The target is 4-hydroxy-4-methyl-2-oxoglutarate aldolase from Bacillales.

Target sequence: MNFKTADLCDDFSNELEVCTLEFKSYGKKTSFYGPLYTVKVFEDNVLVKEALEDVPAGSVLVVDGGGSKRCALLGDRLGEIAERRGLAGVIINGCVRDTAELKDLHVGILAIGSNPLKSKKEGKGERNVPVIFGEVEWTPRKFAYADEDGVIVSNKKLF

Starting minibinder sequence: HPPSPLRQAEDRLLDLYHRFKARFRAAIAAADDPGERRRLRRHAGDFEDDLKEAAIEVFLLKEAGASDEEAEERLREAHDELDEEYSRYLQ

Predicted starting complex, target first:
Amino acid sequence: MNFKTADLCDDFSNELEVCTLEFKSYGKKTSFYGPLYTVKVFEDNVLVKEALEDVPAGSVLVVDGGGSKRCALLGDRLGEIAERRGLAGVIINGCVRDTAELKDLHVGILAIGSNPLKSKKEGKGERNVPVIFGEVEWTPRKFAYADEDGVIVSNKKLF
Amino acid sequence: HPPSPLRQAEDRLLDLYHRFKARFRAAIAAADDPGERRRLRRHAGDFEDDLKEAAIEVFLLKEAGASDEEAEERLREAHDELDEEYSRYLQ
């Protein structure tokens, strides 16, 4: 069944939070939803790749990159992993690269921008911790819903 | 290190997902009739939705306390149900 975040806000106003961060859409899927899991990193994408290979199919991976626009946390190779592993989408408080390739992938990819520089490979960060950005707390196993109008988070599946 | 039985069941479901996506794409490309193309696109969309809902159902089962064996069984059932249902539209 299709959904619109605007309709979900109308119908479930007291059961969700609306993310205030503006994202750009880089993947072929412009609307997606699922149970979410978190990665907290800063200019290092080792744990992003690890999480893409580990979270269940149908998941939304939420990457808090601290809002850094100085490098990319995800490019075509990690995007291909996200599609291959059946993720619903990836939401990145940070940047991506290889955007021409990403647009052909059958997965949601939201980020705050693009940058051609790769990130570090030192393995720093944390997985599956609460992260806060866009005036929302992203906690593992909550549900995220995304479309062209924005992103919302709820404690339970809304429909 | 070999993947767990639960991961193997998920991988089999994902293999079905990608094979059927390719089969629907090929069938749509081969169809001459606009009505047939529209029907095939609807079935392709329904397949993707049903597969996603099956993955979320397994998540909800585990949140409710289901064992890895129960989750694995549900993934196997979903694989077989989707294979049977959607093969009919690709013959």
């Amino acid at each position: 069944m299709n959904f619109k975040t605007a309709d979900l806000c109308d119908d479930f106003s007291n059961e969700l939070e609306v993310c205030t961060l503006e994202f750009k859409s880089y993947g072929k899927k412009t609307s997606f939803y699922g149970p979410l899991y978190t990665v907290k990193v800063f200019e290092d994408n080792v744990l992003v790749k690890e999480a893409l290979e580990d979270v269940p199919a149908g998941s939304v991976l939420v990457v808090d990159g601290g809002g850094s626009k100085r490098c990319a946390l995800l490019g075509d190779r990690l995007g291909e992993i996200a599609e291959r592993r059946g993720l619903a989408g990836v939401i990145i408080n940070g940047c991506v690269r290889d955007t021409a390739e990403l647009k052909d992938l059958h997965v949601g990819i939201l980020a705050i921008g693009s940058n051609p520089l790769k990130s570090k490979k030192e393995g720093k960060g944390e997985r599956n911790v609460p992260v806060i950005f866009g005036e929302v707390e992203w906690t593992p196993r909550k549900f995220a819903y995304a479309d062209e109008d924005g992103v919302i988070v709820s404690n339970k599946k809304l429909f | 290190h070999p993947p767990s039985p639960l991961r193997q069941a998920e991988d089999r479901l994902l293999d079905l997902y990608h094979r059927f996506k390719a089969r629907f794409r090929a069938a749509i490309a081969a169809a001459d009739d606009p009505g047939e193309r529209r029907r095939l696109r609807r079935h392709a969309g329904d397949f993707e939705d049903d597969l996603k809902e099956a993955a979320i159902e397994v998540f909800l089962l585990k949140e409710a306390g289901a064992s890895d064996e129960e989750a694995e069984e549900r993934l196997r059932e979903a694989h077989d149900e989707l294979d049977e249902e959607y093969s009919r539209y690709l013959q």

All structures here are computed rather than measured, so every effect on binding is a prediction.

## Variant 1: E53K

The binder is modified by E53K, and its predicted affinity falls sharply. Glu53, in the binder's second helix, hydrogen-bonds to target Tyr33, whereas lysine only grazes target Met1. Binder Glu10 also loses its hydrogen bond to the target's Ala57 backbone and its salt bridge to target Arg85. Replacing an acceptor with a positive charge may unsettle the wider interface. The starting design remains the parent sequence.

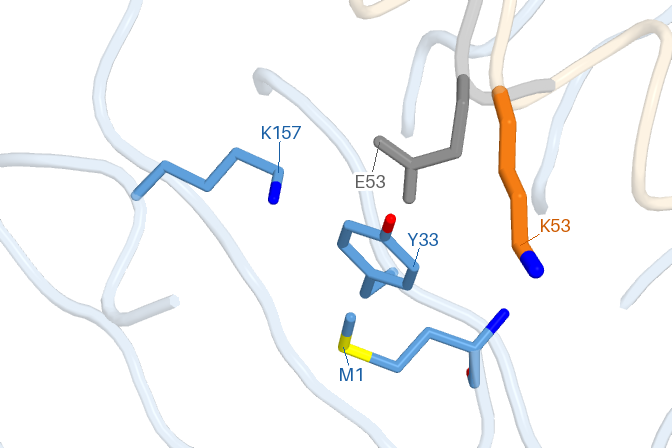
E53K near target Met1, Tyr33 and Lys157, with the old side chain gray, the new one orange and target residues blue. Here and below, any dashes link polar atoms that lie close in one sampled model; the description keeps to bonds found in a majority of the models.

## Variant 2: F59H

For F59H, the prediction is a large impairment. Phe59, in the second helix, rests against target Pro35, Arg141 and Phe143. Histidine keeps Pro35 and hydrogen-bonds to target Tyr37, but leaves Arg141 and Phe143. A polar ring seems a poor substitute on this largely nonpolar patch.

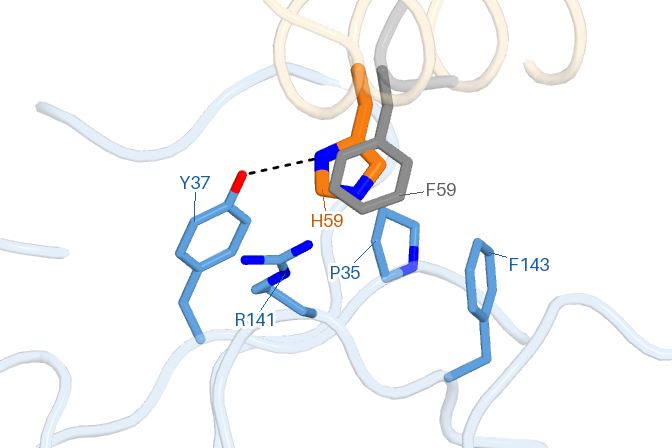
F59H with target Pro35, Tyr37, Arg141 and Phe143.

## Variant 3: L60I

As a result of L60I, computed affinity decreases. Leu60, in the second helix, packs against target Phe143 and Lys157. Isoleucine, which branches closer to the backbone, only brushes Lys157. Binder Glu10 loses its bonds too, so the cost may not be local.

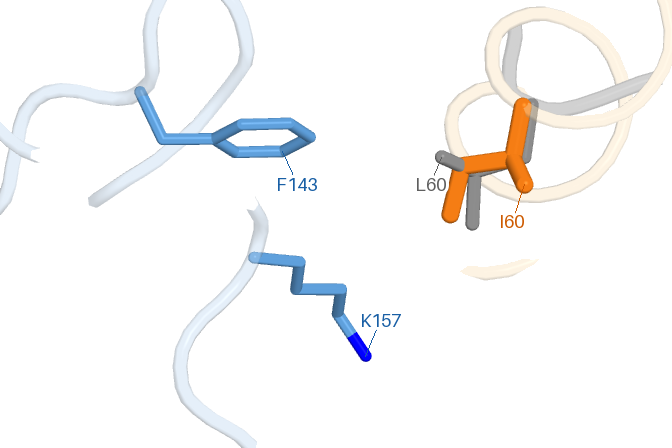
L60I with target Phe143 and Lys157.

## Variant 4: A55S

With A55S, modelled binding appears greatly diminished. Alanine and serine both touch target Ala57 from the second helix, so the local contact explains little. The hydroxyl may be unwelcome against a methyl group, and binder Glu10 again loses its bonds.

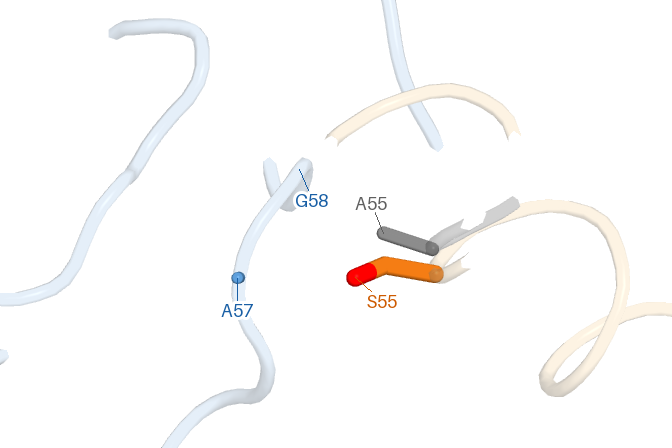
A55S with target Ala57 and Gly58.

## Variant 5: F59Y

For this binder, F59Y is expected to hinder binding severely. Tyrosine keeps target Pro35 and Phe143, adds Tyr37, and trades packing on Arg141 for a hydrogen bond to its backbone. Binder Glu10's bonds disappear. As with histidine, a new hydrogen bond does not appear to compensate for a more polar ring.

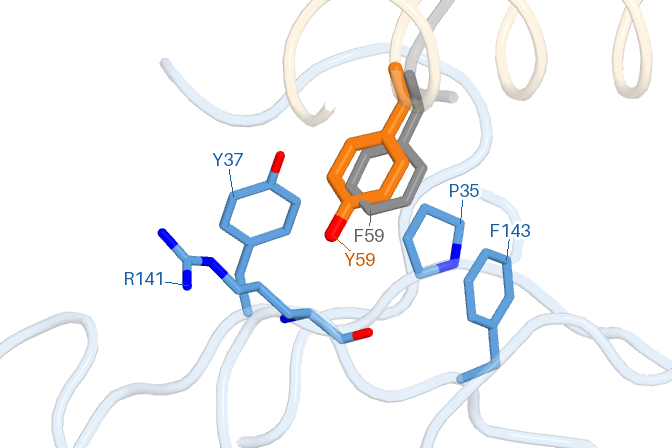
F59Y with target Pro35, Tyr37, Arg141 and Phe143.

## Variant 6: I56A

The change I56A sends predicted affinity steeply down. Ile56, in the second helix, lies against target Tyr33, Pro35, Phe143 and Lys157. Alanine is probably too small to fill that space, though the variant cannot be placed reliably enough to read its contacts.

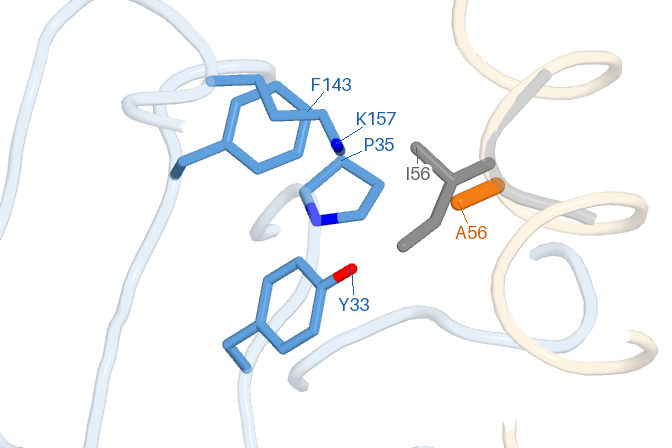
I56A, laid onto the parent's pose, with target Tyr33, Pro35, Phe143 and Lys157.

## Variant 7: E63Y

The computed verdict on E63Y is a major impairment. Glu63, in the second helix, forms a salt bridge with target Arg141. A bulky ring may not fit there, but the variant's position on the target is too uncertain to tell.

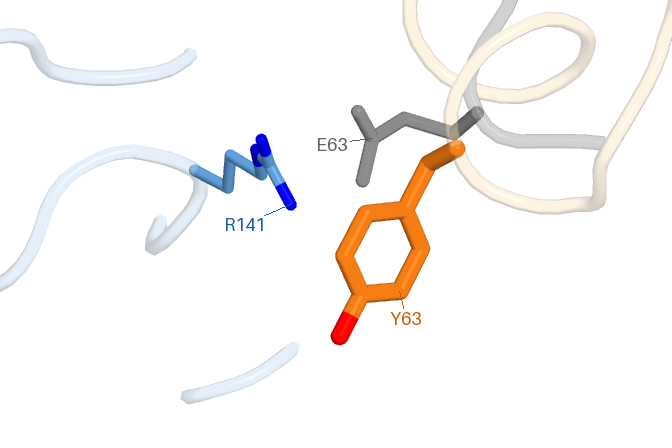
E63Y with target Arg141.

## Variant 8: H18L

After H18L, predicted affinity holds. His18, in the first helix, packs on target Arg84 and hydrogen-bonds to its backbone, while leucine keeps only the packing. Binder Glu10 and Glu53 lose their polar contacts, but binder Tyr17 gains a hydrogen bond to the target's Glu83 backbone and touches Gly86, perhaps compensating. Losing Glu10's bonds is therefore not always costly. With no clear gain, the parent keeps histidine.

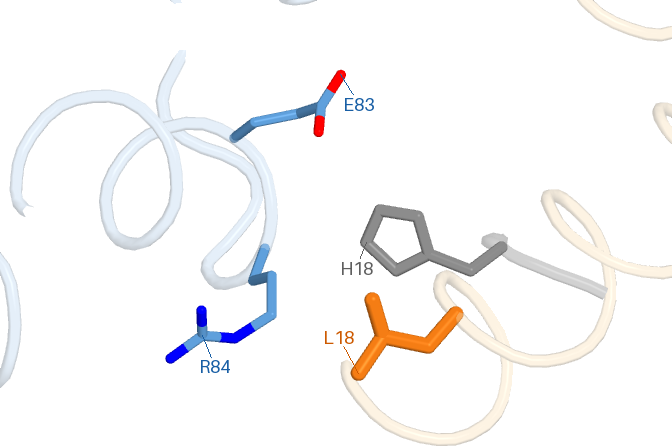
H18L with target Glu83 and Arg84.

## Variant 9: E63D

In the presence of E63D, modelled binding appears much weaker. Aspartate preserves the salt bridge to target Arg141, yet binder Glu10's bonds are lost. The shorter side chain may reach the arginine only by shifting the binder, which suggests that charge alone is insufficient.

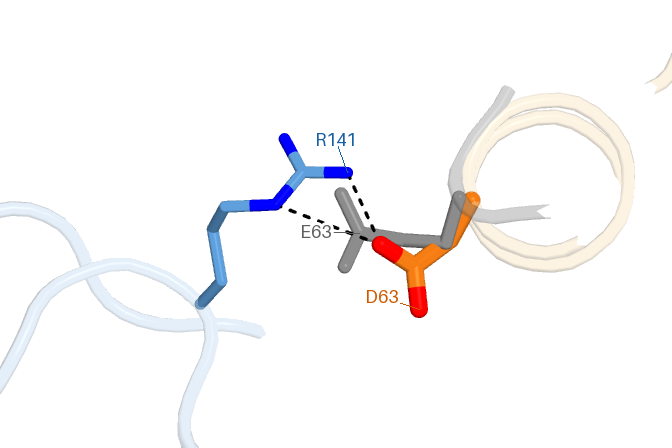
E63D with target Arg141.

## Variant 10: R7L

R7L is predicted to hinder binding. Arg7, in the first helix, sits near the like charge of target Arg85. Leucine removes that apparent repulsion but makes no lasting contact, and binder Glu10 loses its bonds. Arg7 may help by positioning Glu10, one turn away.

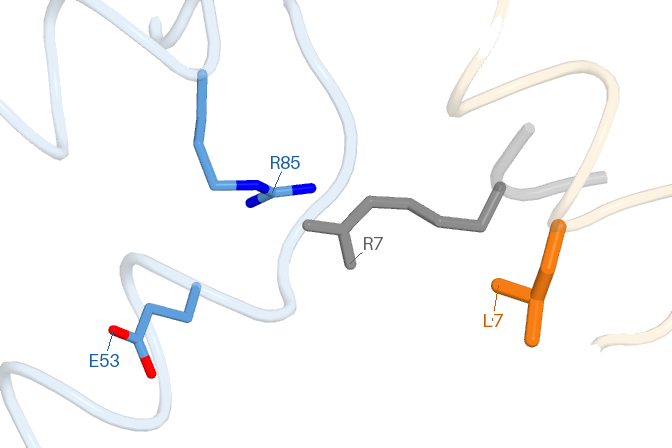
R7L with target Glu53 and Arg85.

## Variant 11: F20L

When the binder takes F20L, its computed affinity falls. Neither side chain at this first-helix position has a stable contact with the target, although binder Glu10's bonds vanish. The effect is presumably indirect, perhaps through the binder's own packing.

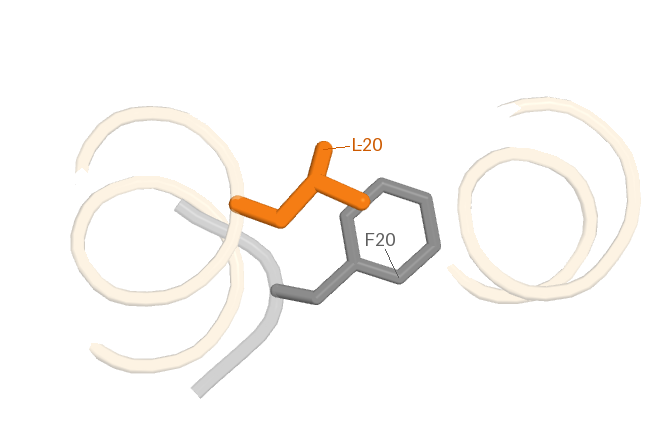
F20L, with no target residue close enough to draw.

## Variant 12: I56V

For I56V, the prediction is an improvement. Valine retains target Tyr33, Phe143 and Lys157 and gives up Pro35. The contacts alone do not explain the gain, but a slightly smaller branched side chain may seat better while keeping bulk that alanine lacks. This variant becomes the parent sequence.

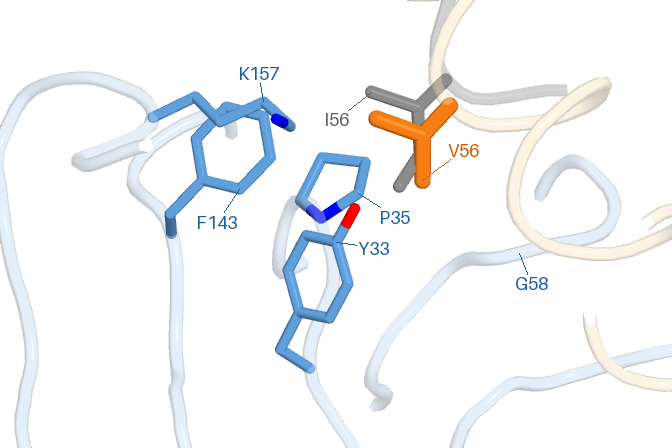
I56V with target Tyr33, Pro35, Gly58, Phe143 and Lys157.

## Variant 13: F59W

As a result of F59W, expected affinity decreases sharply. Tryptophan keeps phenylalanine's partners and hydrogen-bonds to target Tyr37. In the first helix, however, Arg7 loses a hydrogen bond to the target's Glu53 backbone, and Glu10 loses its Ala57 bond and its packing on target Pro56. The larger ring may tilt the binder. Like histidine and tyrosine, it also brings a polar group to a site that seems to prefer none.

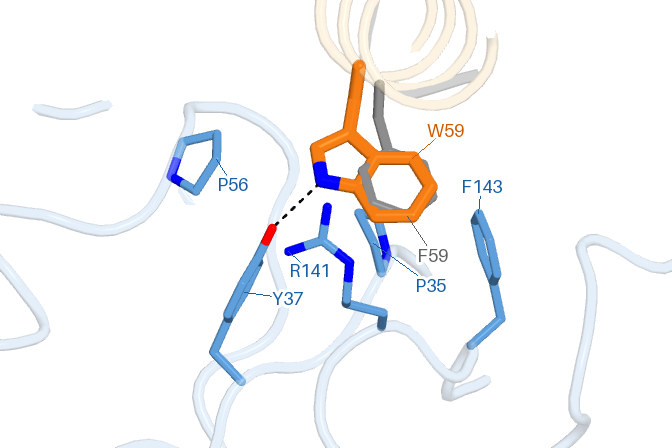
F59W with target Pro35, Tyr37, Pro56, Arg141 and Phe143.

## Variant 14: K52H

With K52H, modelled binding appears enhanced. In the parent, Lys52 of the second helix touches target Ala88 and hydrogen-bonds to the backbones of Leu87 and His106. Histidine instead packs against target Tyr33 and Gly58 and bonds to the Tyr33 backbone. Binder His18 gains a bond to the target's Glu83 backbone, and binder Glu63 now packs on Arg141. A compact ring may settle better here than a flexible chain. The parent sequence now carries I56V and K52H.

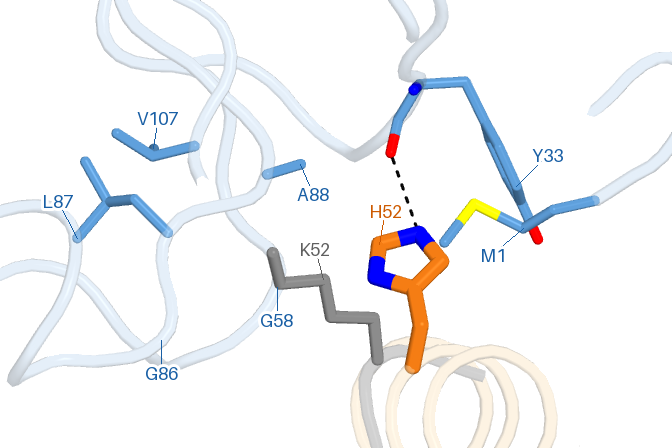
K52H with target Tyr33, Gly58, Leu87 and Ala88.

## Variant 15: H52D

H52D is expected to hinder binding greatly. Aspartate gives up target Tyr33 and Gly58 and merely skims Lys29, while binder Ala55 leaves target Ala57. A short acid probably offers neither the ring's packing surface nor a donor for backbone carbonyls.

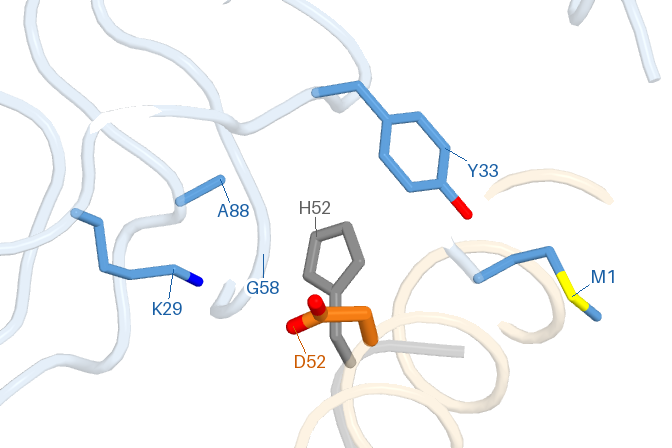
H52D with target Lys29, Tyr33 and Gly58.

## Variant 16: E10W

The change E10W lowers predicted affinity. Glu10, in the first helix, packs on target Pro56 and Ala57, bonds to the Ala57 backbone and pairs with Arg85. Tryptophan keeps only the Ala57 packing. Binder Arg7 also loses its bond to target Glu53, and binder His18 leaves target Glu83. Bulk seems unable to replace the carboxylate.

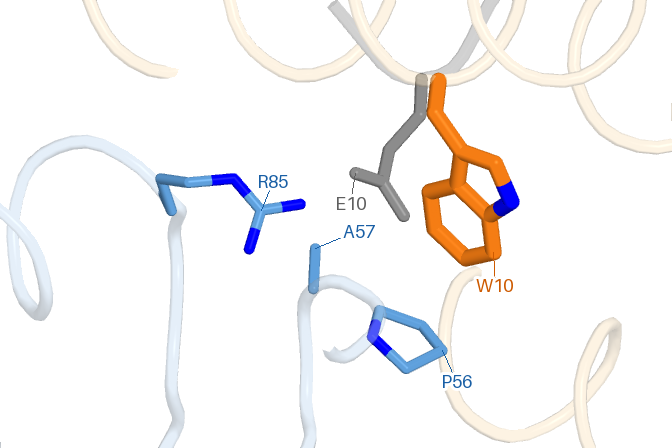
E10W with target Pro56, Ala57 and Arg85.

## Variant 17: E63Q

E63Q is computed to be roughly a wash. Glutamine loses the salt bridge and scarcely meets target Arg141. Set beside aspartate and tyrosine, tested on an earlier parent, this suggests that length and shape matter more here than charge. Glu63 is retained.

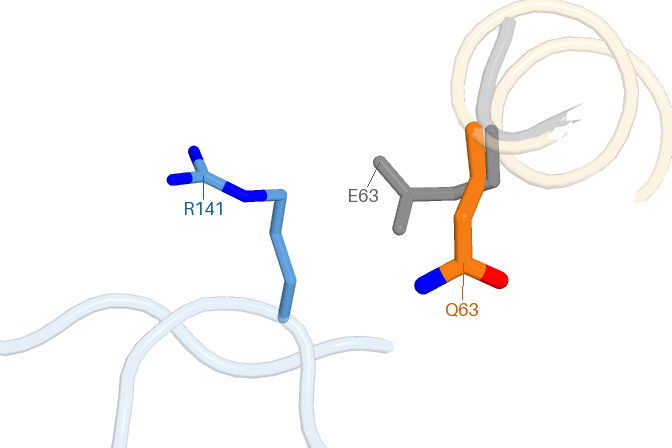
E63Q with target Arg141.

## Variant 18: L60I

With L60I on the current parent, predicted affinity holds. Leucine packs on target Phe143, while isoleucine again only brushes Lys157. The same change was costly in the starting design, so its effect seems to depend on the surrounding sequence. Leu60 stays.

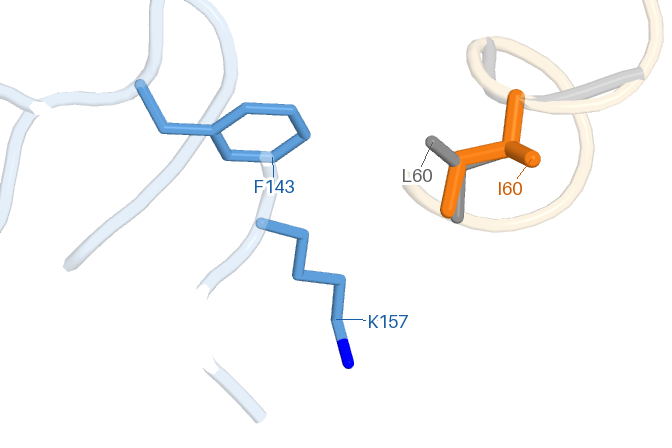
L60I with target Phe143 and Lys157.

## What the target favors

The best design combines I56V and K52H. It has a confidently modelled interface and is predicted to bind far better than the starting design.

Final sequence: HPPSPLRQAEDRLLDLYHRFKARFRAAIAAADDPGERRRLRRHAGDFEDDLHEAAVEVFLLKEAGASDEEAEERLREAHDELDEEYSRYLQ

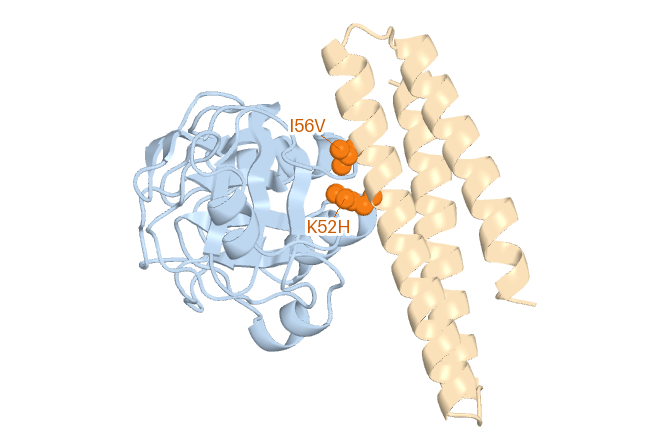
The final complex, with the target pale blue, the binder pale orange and the changed side chains as orange spheres.

The predictions favor a closely fitted second helix against target Tyr33, Pro35, Arg141 and Phe143. The preferred binder residues are histidine at 52, a medium branched side chain at 56, ideally valine, and phenylalanine at 59. Alanine suits position 55, and leucine is the safer choice at 60. Glutamate is preferred to lysine at 53, and position 63 accepts glutamate or glutamine.

On the first helix, they favor Glu10 facing target Ala57 and Arg85, with Arg7 beside it and Phe20 retained away from the interface. Binder Leu14 also packs on Ala57 and Arg85 but was never varied, and position 18 accepts histidine or leucine.

The changes to avoid, by these predictions, include aspartate at 52 or 63, serine at 55, alanine at 56, polar or larger rings at 59, and bulky aromatics at 10 or 63. Fit appears to count for more on this target than an extra hydrogen bond.